Editing a nanobody against ribosomal protein L7ae

The starting design is a nanobody (VHH) that has no reliably predicted way of sitting on its target, the 50S ribosomal protein L7ae from Tumebacillus. All structures here are predicted, and every verdict on binding is computed from them rather than measured.

Target sequence: MNDGRIYNLLGLAMRAGALTAGNDACMSSVRSGKAALAVIASDTGGNAKKKYADKCKHYGVPLVELGTKDSLGHAVGKAQNAILVLTDRGFAHRILQLTGENIGGEAH

Starting nanobody: EVQLQASGGGLVQAGGSLRLSCAASGSIDSIFYMAWYRQSPGKERELVAKSVFRFVDYADSVKGRFTISNDAAKNTVDLQMNSLKPEDTAVYYCNALESSGLYLNSKSRDVWGQGTQVTVSS

Residues are numbered sequentially along each chain, not by an antibody scheme. Each candidate edits the nanobody's binding loops (CDR1, CDR2 and CDR3) and is compared with the parent sequence, the best design so far.

What happens with V56T in CDR2 and D110N in CDR3?

Result: The pair is predicted to strengthen binding and is carried forward. A defined pose appears, in which Thr56 grazes target His93 and Asn110 hydrogen bonds to the backbone of target Ile103. An amide can donate a hydrogen bond where a carboxylate cannot, which may help, but neither edit can be credited alone.

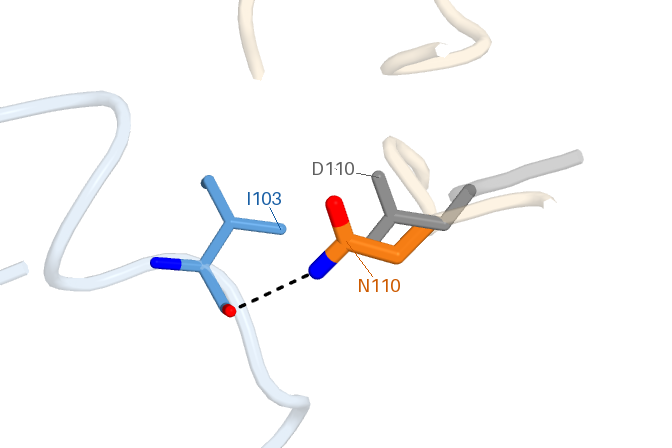
D110N beside target Ile103, with the old side chain gray, the new one orange and the target blue. Throughout, dashed lines are the polar contacts of just the one model drawn; only those that persist from model to model count as bonds in the text.

How do F32V in CDR1 and N105M in CDR3 fare?

Result: They are predicted to weaken binding greatly. In the parent sequence, Phe32 rests on target Leu96 and Asn105 on target Glu65; the candidate has no dependable pose. Valine's shorter reach or the loss of the polar amide could be responsible.

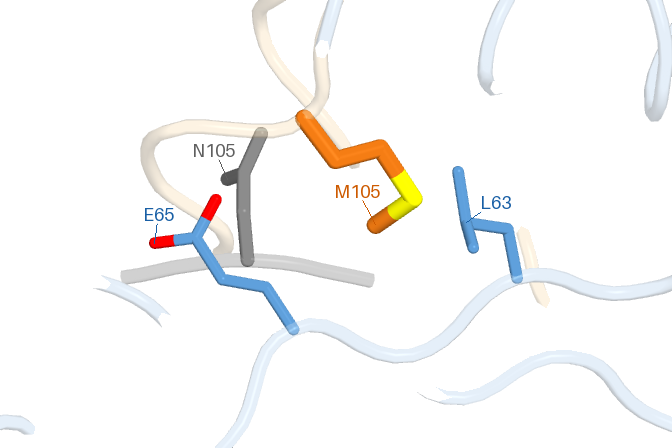
N105M laid onto the parent's pose, near target Leu63 and Glu65.

Suppose F32E is paired with L102Q in CDR3. What would you expect?

Result: This is predicted to be strongly deleterious, and no clear pose remains. Leu102 had touched target Gly60 and made a backbone hydrogen bond with target Leu63. Replacing Phe32 with a charge beside the nonpolar target Leu96 is a plausible cost, though the edits are not separated.

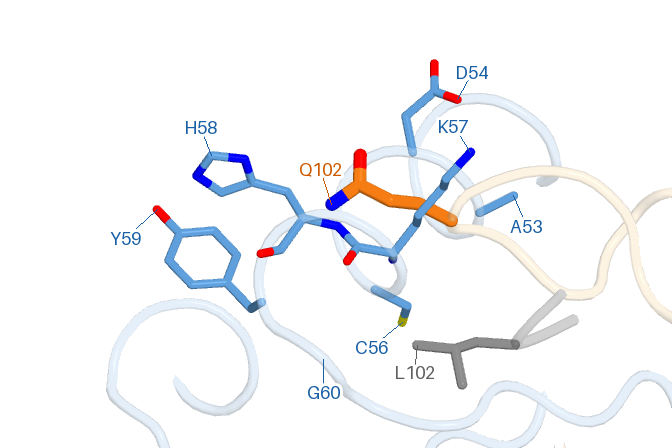
L102Q laid onto the parent's pose, near target residues including Ala53, Lys57 and Gly60.

What do K50R and F55V, both in CDR2, do?

Result: Binding is predicted to weaken. Lys50 hydrogen bonded to the backbone of target Gln97, a residue Arg50 only brushes. Phe55 covered target Arg89, His93 and Leu96, whereas the smaller valine reaches just His93. The nanobody shifts, gaining contacts with the target's Gly60 to Pro62 loop that apparently fail to repay losses along the helix.

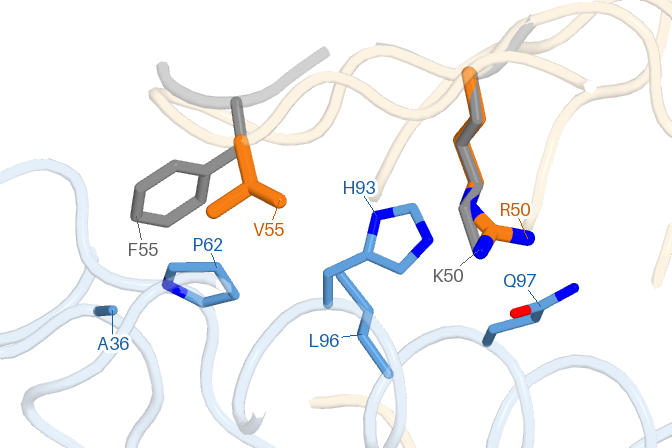
F55V and K50R near target His93, Leu96 and Gln97, with the old binder laid onto the new pose.

And F55L together with N105S?

Result: The combination is predicted to be deleterious. Phe55 lay against the target helix and Asn105 against target Glu65, but with both side chains smaller, the placement becomes uncertain. Poorer packing at either site might explain it.

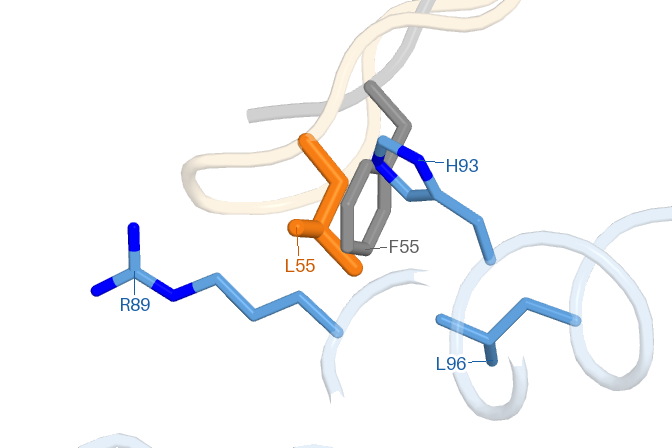
F55L with target Arg89, His93 and Leu96.

What follows from Y33N alone, in CDR1?

Result: This edit is predicted to be beneficial and joins the parent sequence. Tyr33 leaned on target Gly100, while Asn33 makes no lasting contact; elsewhere, binder Phe53 now meets target Gly60. Perhaps removing the bulky ring lets the loops settle better, but the contacts do not fully explain the gain.

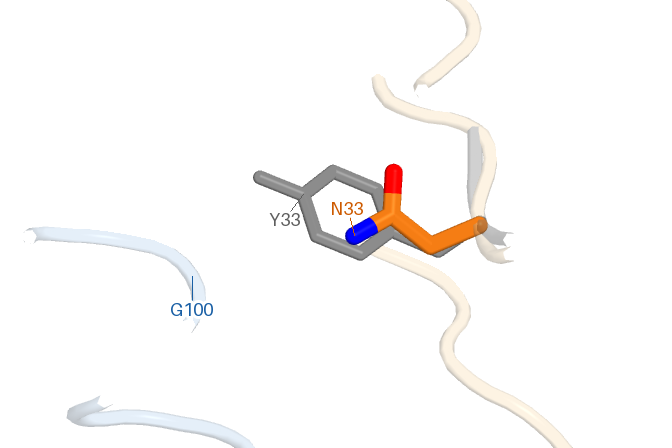
Y33N with target Gly100.

How does Y103K, in CDR3, change matters?

Result: It is predicted to weaken binding sharply, leaving no trustworthy pose. Tyr103 lay against target Ala53, Leu63 and Glu65 and hydrogen bonded to that glutamate. Lysine offers a complementary charge, yet a flexible chain seemingly cannot replace the ring's broad surface.

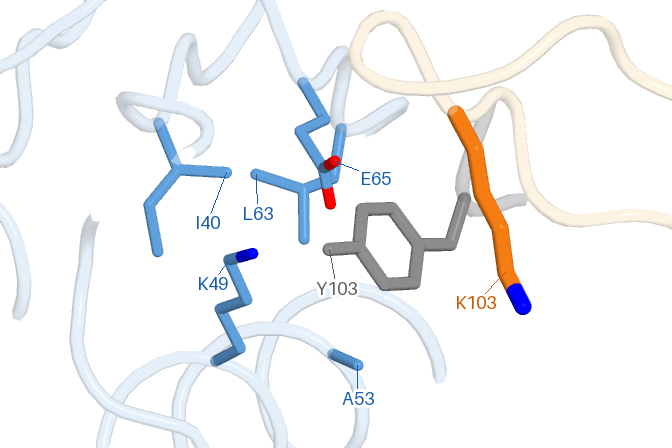
Y103K laid onto the parent's pose, among target Lys49, Ala53, Leu63 and Glu65.

What about D57S in CDR2 with L102G?

Result: Together they are predicted to be deleterious. Asp57 hydrogen bonded to target His93 and touched target Gln97, and serine holds neither. Gly102 gives up leucine's contact with target Gly60 and its backbone bond to target Leu63. Binder Asp29 gains a salt bridge to target Lys57, while Tyr103 trades its hydrogen bond to target Glu65 for contact with target Lys49. Losing Asp57 may be the main cost, though it is not tested alone.

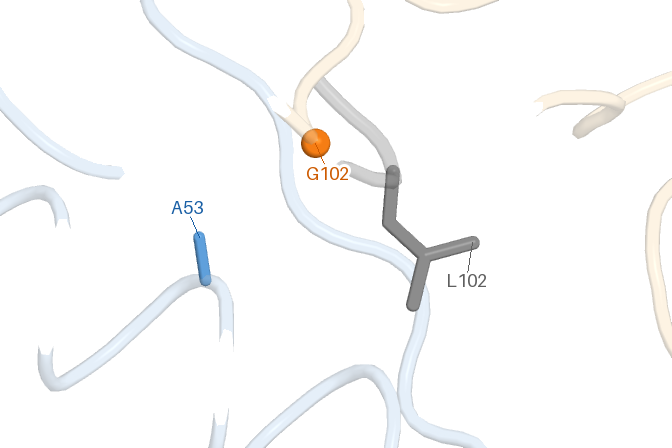
L102G near target Ala53, with the old binder laid onto the new pose.

Does L104M, in CDR3, make a difference?

Result: The edit is predicted to weaken binding. Both residues form backbone hydrogen bonds with target Leu63 and Glu65, as neighboring strands do. Leucine also fits against target Val64, Thr99 and Ile103, of which methionine keeps only Val64, and binder Phe32 loses its packing too. Shape appears to matter beyond being hydrophobic.

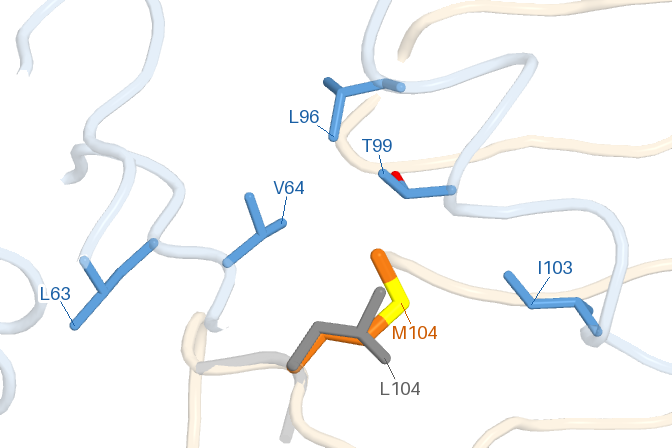
L104M among target Leu63, Val64, Thr99 and Ile103.

Where do V52F in CDR2 and G101Y in CDR3 lead?

Result: The two are predicted to be deleterious. Val52 touched target Leu96, and phenylalanine adds target His93 and Gln97. Tyr101 reaches target Lys57, where glycine had no stable partner. However, Phe32 leaves target Pro62 and Leu96, and Asp57 loses packing against target His93, so the added bulk may displace more useful contacts.

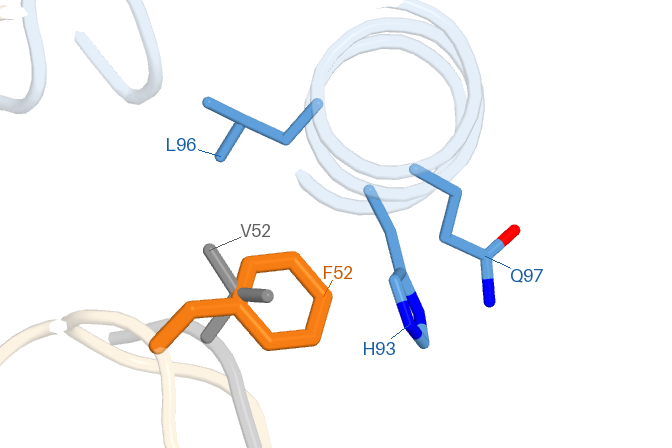
V52F with target His93, Leu96 and Gln97.

What if Y103Q and L104N come together?

Result: Binding is predicted to weaken severely, and the model cannot place the nanobody with confidence. Tyr103 and Leu104 both lay along the target strand from Leu63 to Glu65. Smaller, polar amides probably cover its nonpolar surface poorly.

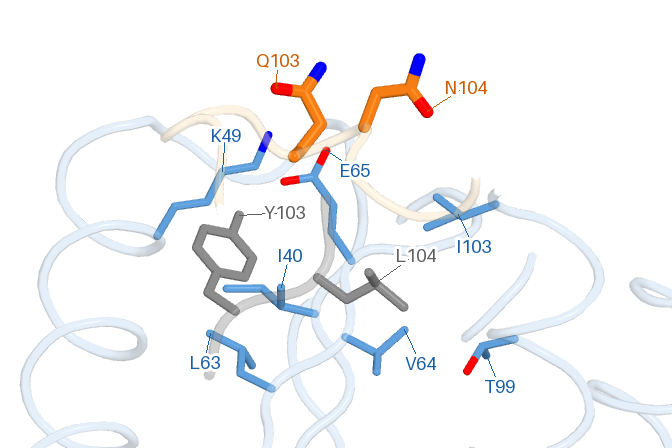
Y103Q and L104N laid onto the parent's pose, near target Leu63, Val64 and Glu65.

How about F32Y with S106A in CDR3?

Result: This candidate is predicted to weaken binding. Tyr32 fails to keep phenylalanine's contacts with target Pro62 and Leu96, and Ala106 loses serine's faint touch on target Glu65. Binder Phe53 moves from target Gly60 to Leu96. The added hydroxyl may suit that nonpolar patch badly, although S106A could contribute.

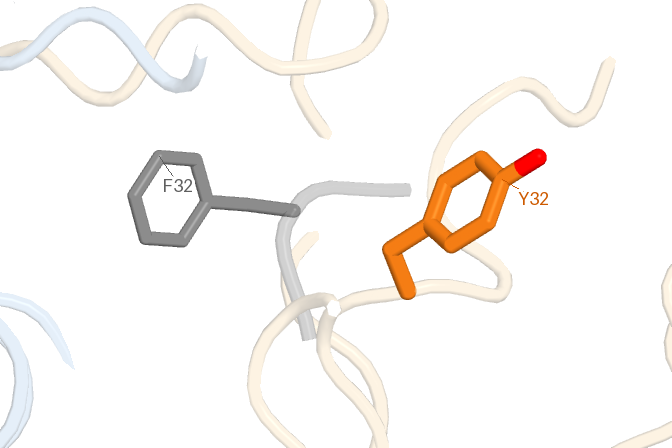
F32Y with the old binder laid onto the new pose and no target residue close enough to draw.

What does F55L do by itself?

Result: It is predicted to be highly deleterious. Phenylalanine's spread across target Arg89, His93 and Leu96 gives way to an unresolved pose. A flat ring can lie against arginine and histidine in a way that branched leucine presumably cannot.

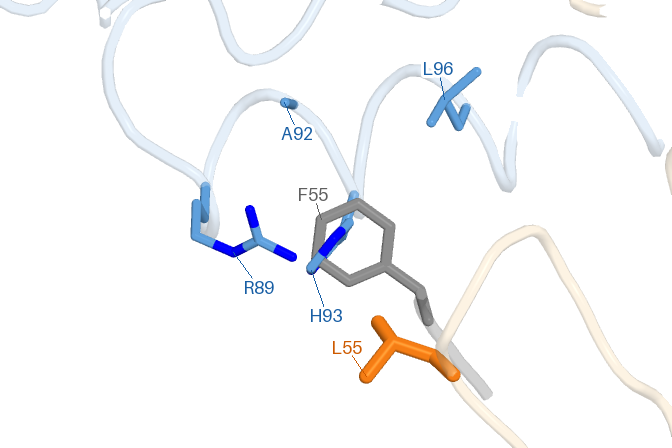
F55L with target Arg89, Ala92, His93 and Leu96.

What is the effect of combining D57H with L104M?

Result: The pair is predicted to weaken binding markedly, with no convincing pose. Methionine was already unfavorable alone in Leu104's place by target Val64. Histidine probably adds to the cost by removing the carboxylate that bonded to target His93.

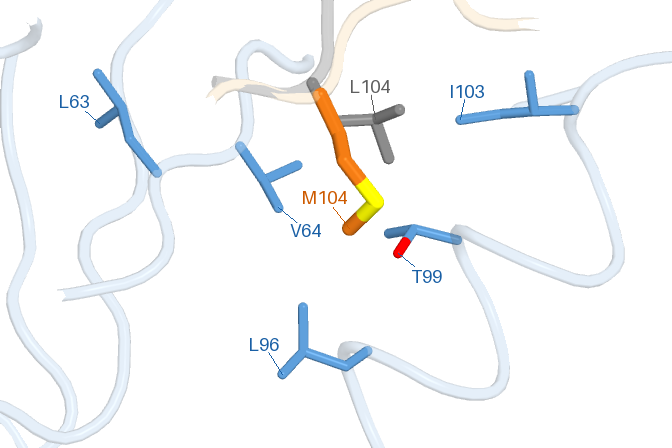
L104M near target Val64, Leu96, Thr99 and Ile103.

What would you predict for V52I with F55D?

Result: The change is predicted to be neutral, so the parent sequence stays. Asp55 replaces the ring's broad packing with a salt bridge to target Arg89 and a hydrogen bond to target His93. Ile52 keeps valine's contact with target Leu96 and adds target His93 and Gln97. Binder Arg54 also no longer sits near the like charge of target Arg89. These gains may offset the missing ring and some packing lost by binder Phe53 and Asp57.

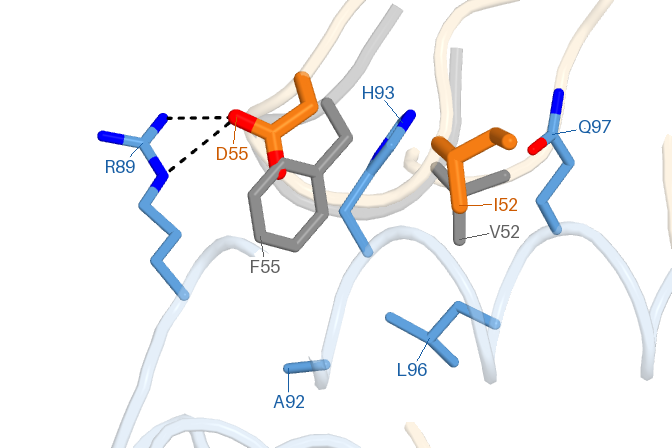
F55D and V52I with target Arg89, His93, Leu96 and Gln97.

How does F55L fare alongside N105R?

Result: This pairing is predicted to be strongly deleterious. Arginine might in principle pair with target Glu65, which Asn105 touched, but no reliable pose emerges. Leucine in place of Phe55 on the target helix could account for that by itself.

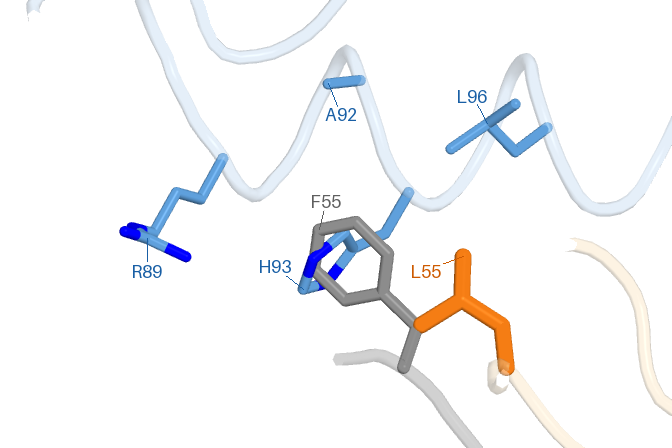
F55L beside target Arg89, Ala92, His93 and Leu96.

What happens with L104I, which exchanges leucine for its isomer?

Result: Binding is predicted to weaken greatly. The backbone bonds to target Leu63 and Glu65 survive, but the packing against target Val64, Thr99 and Ile103 disappears. Binder Phe32 loses its contacts as well, while Phe53 and Arg54 find new ones. Branching next to the backbone likely keeps isoleucine from filling the same space.

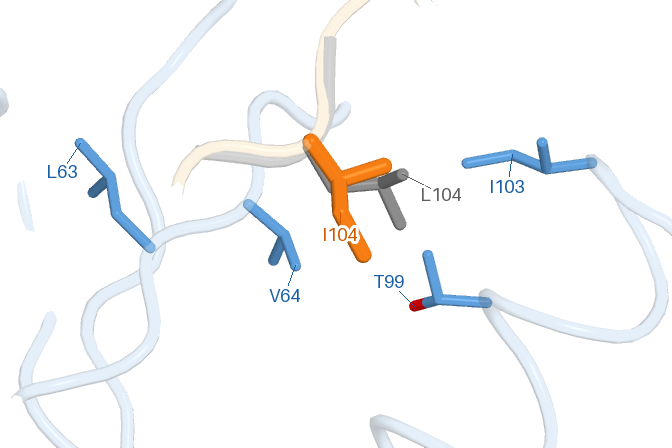
L104I with target Leu63, Val64, Thr99 and Ile103.

What comes of L97I with L102G, both in CDR3?

Result: They are predicted to strengthen binding greatly, and both are kept. Ile97, like the leucine before it, only skims target Ile103. Gly102 gives up the contact with target Gly60 and the backbone bond to target Leu63, and the pose shifts. Asp29 forms a salt bridge with target Lys57, Phe53 gains target Val61, and Tyr103 meets target Lys49 while losing target Ala53 and its hydrogen bond to target Glu65. Glycine's flexibility may permit this arrangement, but L102G was unfavorable alongside D57S, so the gain could depend on keeping Asp57, on Ile97, or on both.

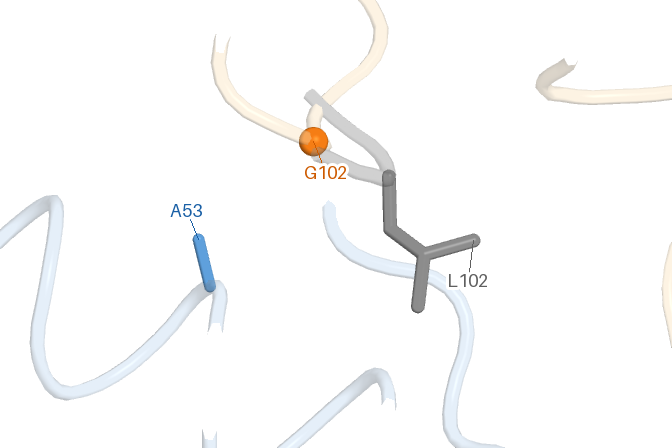
L102G beside target Ala53, with the old binder laid onto the new pose.

That candidate is the best overall, carrying Y33N, V56T, L97I, L102G and D110N. Its interface is confidently modelled, and it is predicted to bind far better than the start.

Final nanobody: EVQLQASGGGLVQAGGSLRLSCAASGSIDSIFNMAWYRQSPGKERELVAKSVFRFTDYADSVKGRFTISNDAAKNTVDLQMNSLKPEDTAVYYCNAIESSGGYLNSKSRNVWGQGTQVTVSS

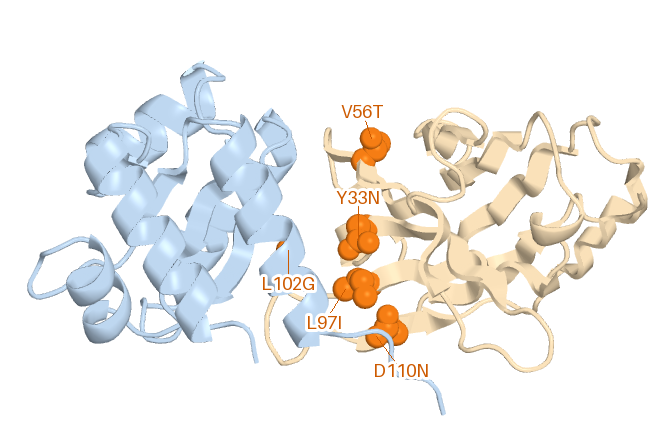
The final complex, with the target pale blue, the binder pale orange and side chains that differ from the start as orange spheres.

What, then, does this target want? Along its strand, the predictions favor a CDR3 that pairs backbone to backbone with target Leu63 and Glu65, with Leu104 fitting against target Val64, Thr99 and Ile103 and the ring of Tyr103 alongside. Nearby, binder Asn105 hydrogen bonds to target Glu65, and Asn110 to the backbone of target Gly104.

On the target helix from Arg89 to Gln97, they favor the ring of Phe55 and the hydrogen bonds of Asp57, with aspartate at binder position 55 a comparable option when accompanied by Ile52. Binder Phe32 supplies a nonpolar ring between target Pro62 and Leu96, Phe53 covers the target's Gly60 to Pro62 loop, and Asp29 answers the charge of target Lys57. Smaller residues are favored at binder position 33 and, in suitable company, 102.

The predictions argue against leucine at binder position 55, lysine at 103, and methionine or isoleucine at 104. Every candidate replacing Phe32 or Asp57 also fares worse, though always with a second edit. Even a conservative edit can be costly here, and added contacts may not help when they displace existing ones.